# A minibinder against translation initiation factor IF-1

Let us begin with an isoleucine. It sits on a strand near the N-terminus of our target, where both a strand and a helix of the binder meet it. The target is IF-1 from Candidatus Mesenet, and the binder is a 63-residue miniprotein. Every structure and binding effect here is computed, presumably a reasonable guess but never a measurement.

Here is the target: MSKKGLIEIEGIVTAALPDANFKVKLSNGHELTVFLANRMRQSSQRKINISVGDRVLVEISTACSNIKDIKGRIVRRLKNVSENK

And here is our starting binder: SNSPLNARIPVNGETYPFKTIGQIRRMFDRFVRLYREGRYSESEREMLRKIRVFRFVLRFLEQ

A model of the two together, with the target as the first chain:
């Protein structure tokens, strides 16, 4: 229970970058570069499409030594709860 | 800002859920206050770790 120092934060994808990297904006306006978790990349039978505007769950390590170099990891896509636009 | 933030912060084997950065800041301020007053049931090391982790998270979210 005390072994995983991984915070989970929701964000919205703002850009797609090469090599399955993305920019994700958190609700505080902070934007960070994230990458798709390996198991999401290896799900060949079920396509996992991350698009601009998607809500995602991002995982970030609290053991990171430099706040400015933090990279998050997308671990799942979240469903939007907005009923209409 | 008080924009919705769904965050989960693990420390000392517990995970703290928060909806806003303000909630995280209030919890951090509470931990600091309780530590200064000696009003906590955890070990001193565990209390200081909570303060350190929450300070890190606040600095990350507020940069």
């Amino acid at each position: 229970m005390s072994k995983k120092g991984l915070i989970e934060i929701e964000g919205i994808v703002t850009a797609a970058l090469p090599d399955a990297n993305f920019k994700v904006k958190l609700s505080n306006g902070h934007e960070l570069t994230v990458f798709l978790a390996n198991r999401m990349r290896q799900s060949s039978q079920r396509k996992i499409n991350i698009s601009v505007g998607d809500r995602v769950l991002v995982e970030i390590s609290t053991a990171c030594s430099n706040i400015k170099d933090i990279k998050g990891r997308i671990v799942r896509r979240l469903k939007n709860v907005s009923e209409n636009k | 800002s008080n924009s919705p933030l769904n965050a989960r912060i693990p420390v000392n084997g517990e995970t703290y859920p928060f909806k806003t950065i303000g909630q995280i800041r209030r919890m951090f301020d509470r931990f600091v206050r309780l530590y200064r007053e000696g009003r906590y049931s955890e070990s001193e090391r565990e209390m200081l770790r909570k303060i350190r982790v929450f300070r890190f998270v606040l600095r990350f979210l507020e940069q």

That isoleucine is the target's I7. The binder's first strand runs alongside target L6 to E10, while its second helix lays F56 and F60 on a largely hydrophobic patch around target I67 and I70. We compare each mutant with the reference, meaning the best design so far.

## The helices and the paired strand

L61Q, at the end of the binder's second helix, is expected to reduce affinity. The leucine's backbone hydrogen-bonds to target N28, and with glutamine the binder cannot be placed reliably. Glutamine has the same backbone groups, so the cost may lie in losing a hydrophobic side chain.

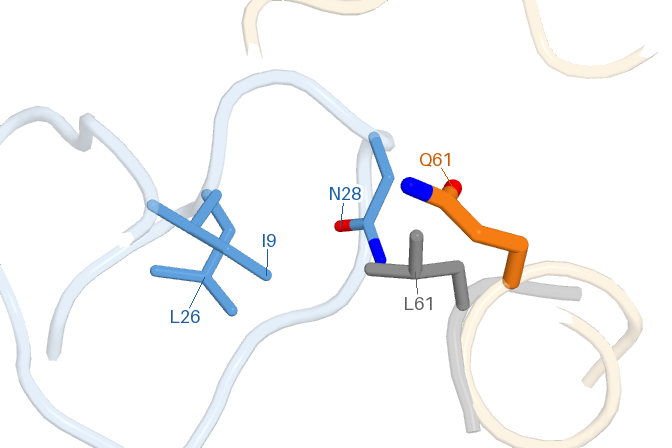
L61Q beside target I9, L26 and N28, with the old side chain gray, the new one orange and target residues blue. The close-ups each come from a single predicted structure, whose polar contacts are dashed; some don't hold up in repeat predictions, and the text doesn't count them.

R8Y/I21H should leave affinity about where it is. On the binder's strand, tyrosine keeps the backbone pairing with target E8 and trades a salt bridge for packing against E8 and L57. In the first helix, histidine gives up the isoleucine's contact with target N28. Gains and losses may cancel.

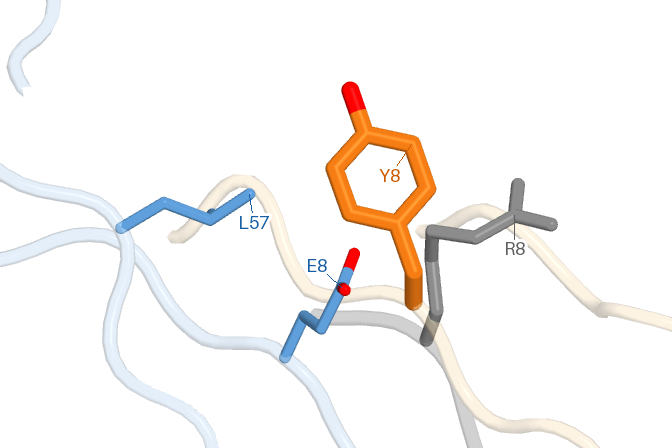
R8Y with target E8 and L57.

With G13F/V53Y, we expect reduced affinity. Binder G13 is in a loop with no lasting target contact, and V53, on the second helix, only grazes target T62. The mutant has no dependable bound structure, so we cannot tell which bulky replacement is responsible.

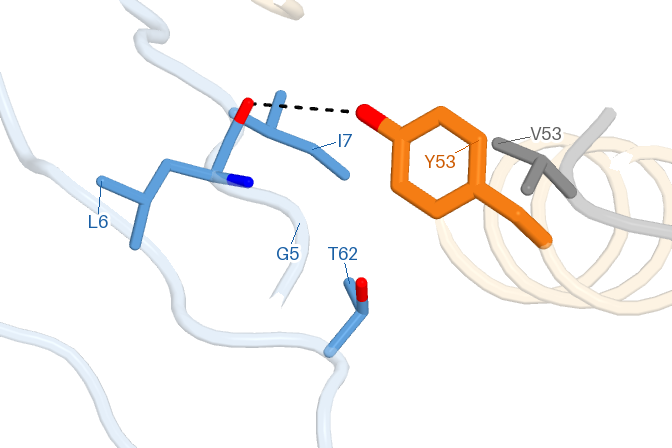
V53Y with target G5, L6, I7 and T62.

## The N-terminal loop and the second helix

S3L/R49N is expected to enhance affinity, and it becomes the reference. Where the loop serine only brushes target S27, leucine rests against both I12 and S27. On the helix, asparagine just reaches target K4, whereas arginine has no steady partner. Hydrogen bonds from binder P4 to target S27 and from binder N6 to target E10 drop out. The added hydrophobic contact may outweigh them, but neither mutation is tested alone.

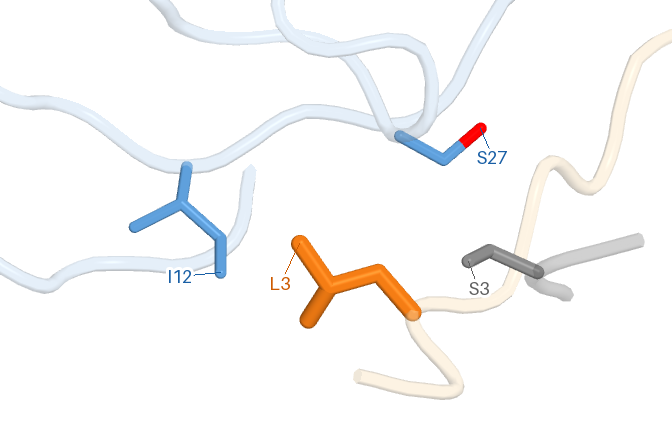
S3L near target I12 and S27, with the old binder overlaid on the new pose.

For P4N/R59F, the prediction is a large reduction in affinity. Binder P4 lightly touches target E10 and S27, and binder R59 lies against target I67. No trustworthy complex emerges for the mutant. Losing proline's rigidity or arginine's flexible, charged side chain could each matter.

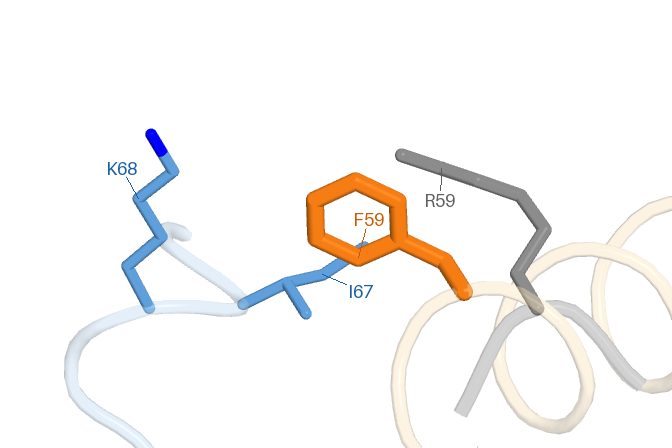
R59F with target I67 and K68.

V57Y is expected to reduce affinity sharply. The valine, on the second helix, sits directly against target I7, and with tyrosine the binding mode becomes uncertain. Probably there is too little room for an aromatic ring.

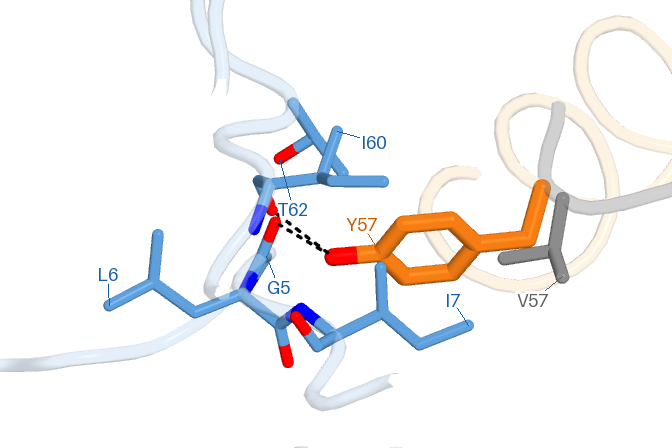
V57Y with target G5, L6, I7, I60 and T62.

P10I/V57A is expected to enhance affinity greatly, and we carry both mutations forward. Binder P10 lies against target G5, L6 and I7, but proline has no backbone NH to donate. Isoleucine does, and it forms a backbone hydrogen bond with target L6 while contacting L6 and E8. Alanine still meets target I7.

Elsewhere, binder N49 and R52 gain hydrogen bonds to the backbone of target K4, and binder R8 settles against target E8, while some packing on target S27, N28 and S61 is lost. Longer strand pairing is an attractive explanation, though the smaller helix residue may contribute too.

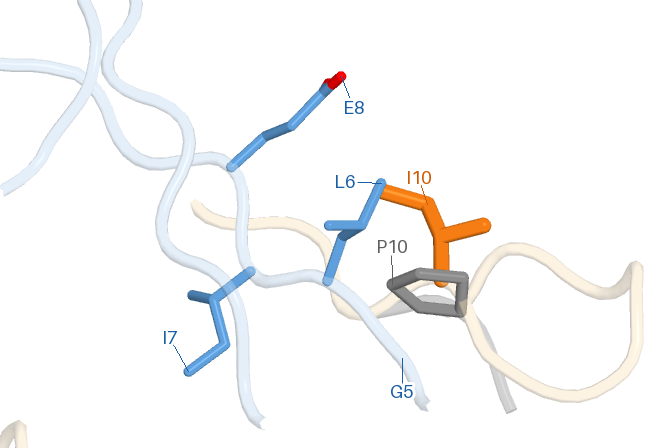
P10I alongside target G5, L6, I7 and E8.

## The strand and its flanks

L3N makes little difference to predicted affinity. In this reference, the loop leucine only skims target S27, and asparagine finds no steady contact, so there seems to be little to lose.

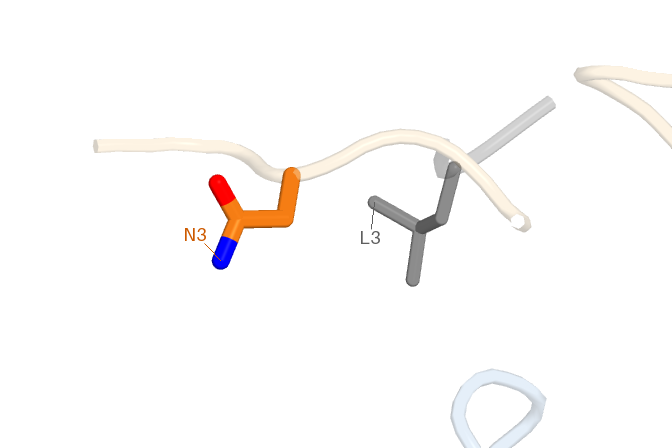
L3N, with the old binder overlaid on the new pose and no target residue near enough to draw.

I9L, on the binder's strand, is expected to be neutral. A glancing contact with target L6 gives way to packing on target I7. Meanwhile binder I10 loses its packing on target L6, and binder F60 leaves target L32, which may make it an even trade.

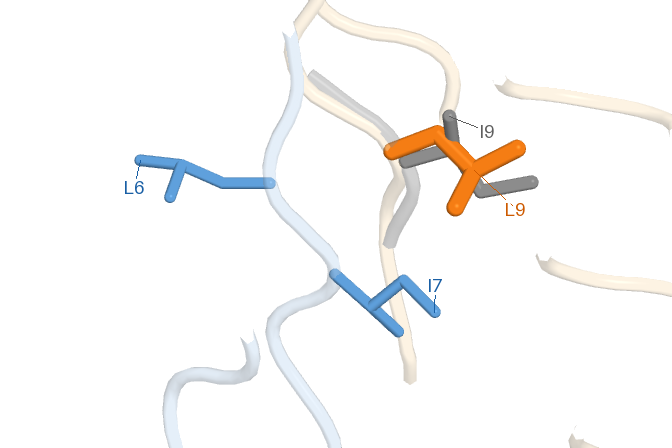
Binder I9L with target L6 and I7.

We expect N49Y to leave affinity essentially unchanged. This helix position shifts its hydrogen bond from the backbone of target K4 to that of G5, which the tyrosine also lies against. Perhaps offsetting this, binder R52 loses its bonds to target K4 and T62, and binder F60 loses target H30.

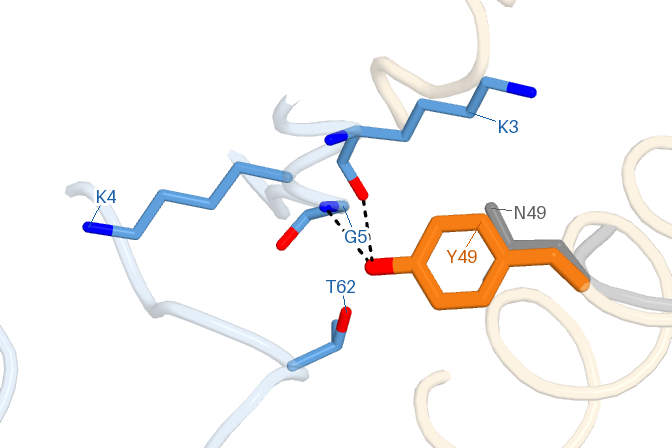
N49Y with target K3, K4, G5 and T62.

Predicted affinity holds steady with L5I/N49R. The binder's loop residue moves from target I9 to S27 and N28, and arginine replaces the bond to target K4 with a faint touch on K3. Binder R52 and F60 lose the same contacts as with N49Y, suggesting that those are dispensable.

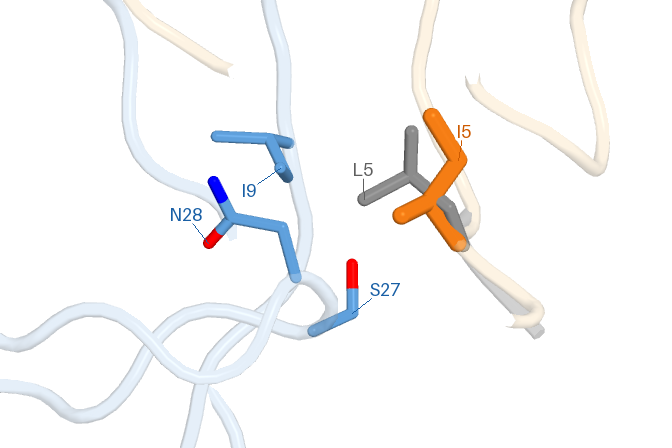
L5I with target I9, S27 and N28.

L5I/R45E brings no appreciable change in expected affinity. Isoleucine again leaves target I9, this time for N28. On the second helix, arginine only grazes target M1, and glutamate has no lasting contact, so the charge reversal probably lies too far out to matter.

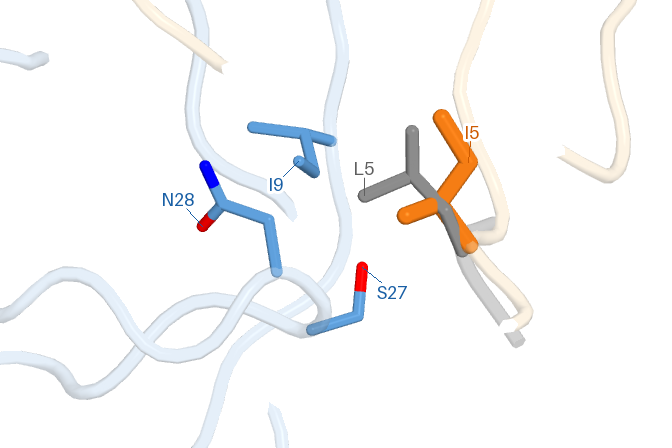
L5I beside target I9, S27 and N28.

For V11Y/Q63T, predicted affinity stays level. At binder position 11, either residue only skims target K4 and G5. At the binder's C-terminus, threonine keeps a light touch on target H30 but loses I67. Binder I10's packing on target L6 and the hydrogen bonds to target K4 also disappear, at no evident net cost.

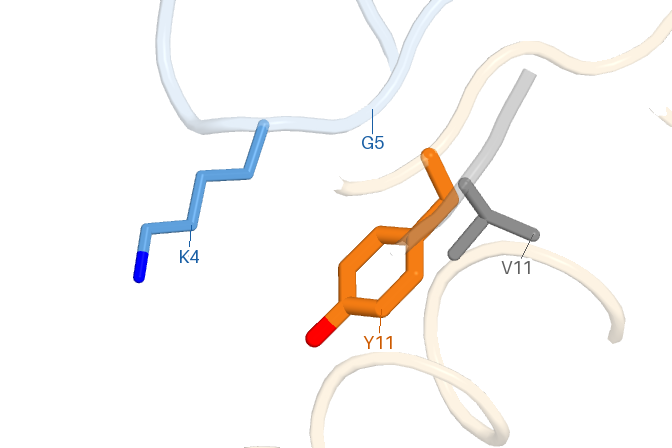
V11Y with target K4 and G5.

## The hydrophobic surface around target I7

A7L is expected to enhance affinity, and it becomes the reference. From the binder's strand, alanine reaches only target I9, while leucine spans I7 and I9. Binder L5 also gains a backbone hydrogen bond to target S27, although binder F60 loses target H30. The larger side chain plausibly helps by burying more nonpolar surface.

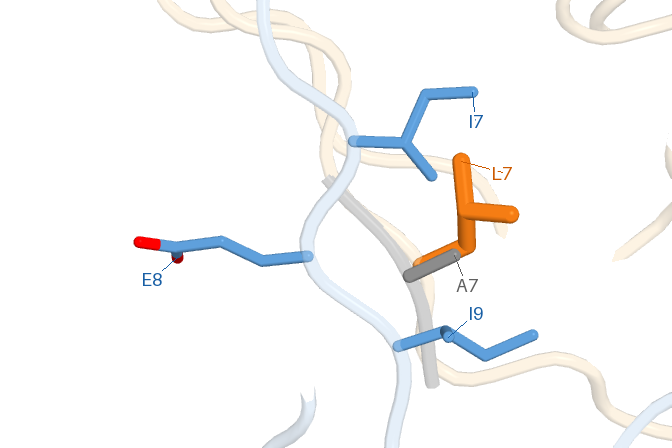
A7L with target I7, E8 and I9.

Reduced affinity is the prediction for L7A/F56K. Returning to alanine gives up that position's contact with target I7. On the helix, phenylalanine covers target I7, T62, I67 and I70. Lysine keeps T62 and hydrogen-bonds to the backbone of target T62 and C64, but abandons the isoleucines.

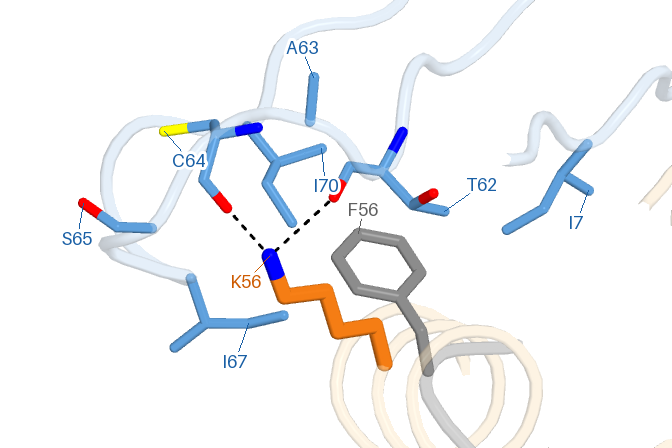
F56K among target I7, T62, C64, I67 and I70.

F56K alone is expected to reduce affinity, even with binder L7 in place. Lysine makes the same exchange of contacts, and binder N49 loses its bond to target K4. The new hydrogen bonds apparently cannot repay the loss of a ring buried among isoleucines.

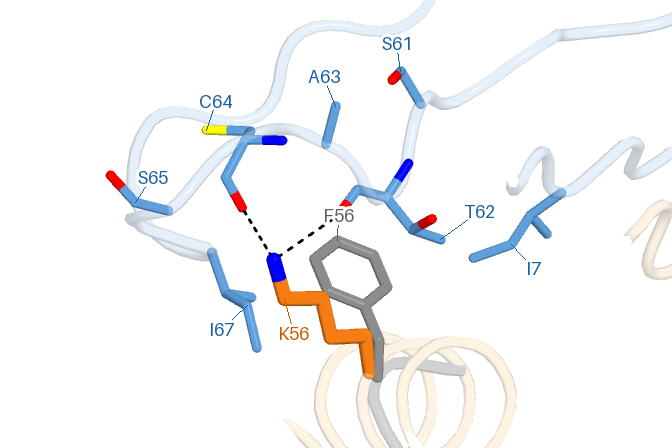
F56K among target I7, S61, T62, C64 and I67.

## The whole interface

The best design carries S3L/A7L/P10I/R49N/V57A. Together these mutations are expected to enhance affinity greatly over the start, and the interface is modelled with confidence.

Here is its sequence: SNLPLNLRIIVNGETYPFKTIGQIRRMFDRFVRLYREGRYSESEREMLNKIRVFRFALRFLEQ

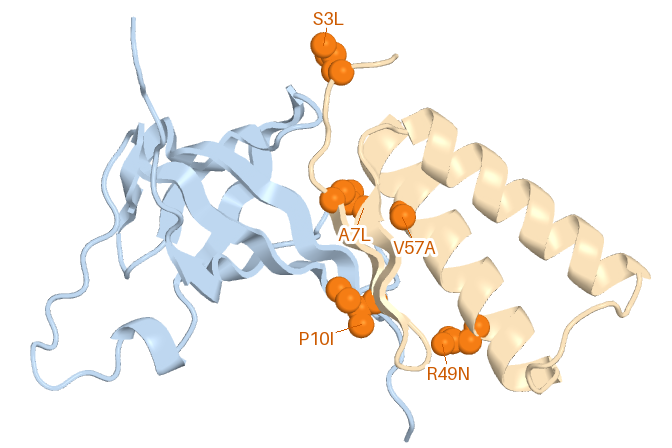
The whole final complex, with the target pale blue, the binder pale orange and side chains that differ from the start as orange spheres.

So what does this target want? The predictions favor a binder strand whose backbone pairs with the target's: binder N6 with target E10, binder R8 with target E8, and binder I10 with target L6. Position 10 seems to benefit from a free backbone NH, though that mutation is never tested alone. Position 8 accepts arginine or tyrosine.

They also favor hydrophobic cover of the proper size. That means leucine at binder position 7 across target I7 and I9, a small residue at 57 against target I7, and phenylalanine at 56 over target I7, I67 and I70. Binder F60 extends this cover toward target L26, L32 and I60, although it is never varied. Around the rim, binder positions 3, 5 and 49 appear more forgiving.

The predictions argue against a bulky ring at binder position 57, lysine in place of the phenylalanine at 56, and glutamine in place of the leucine at 61.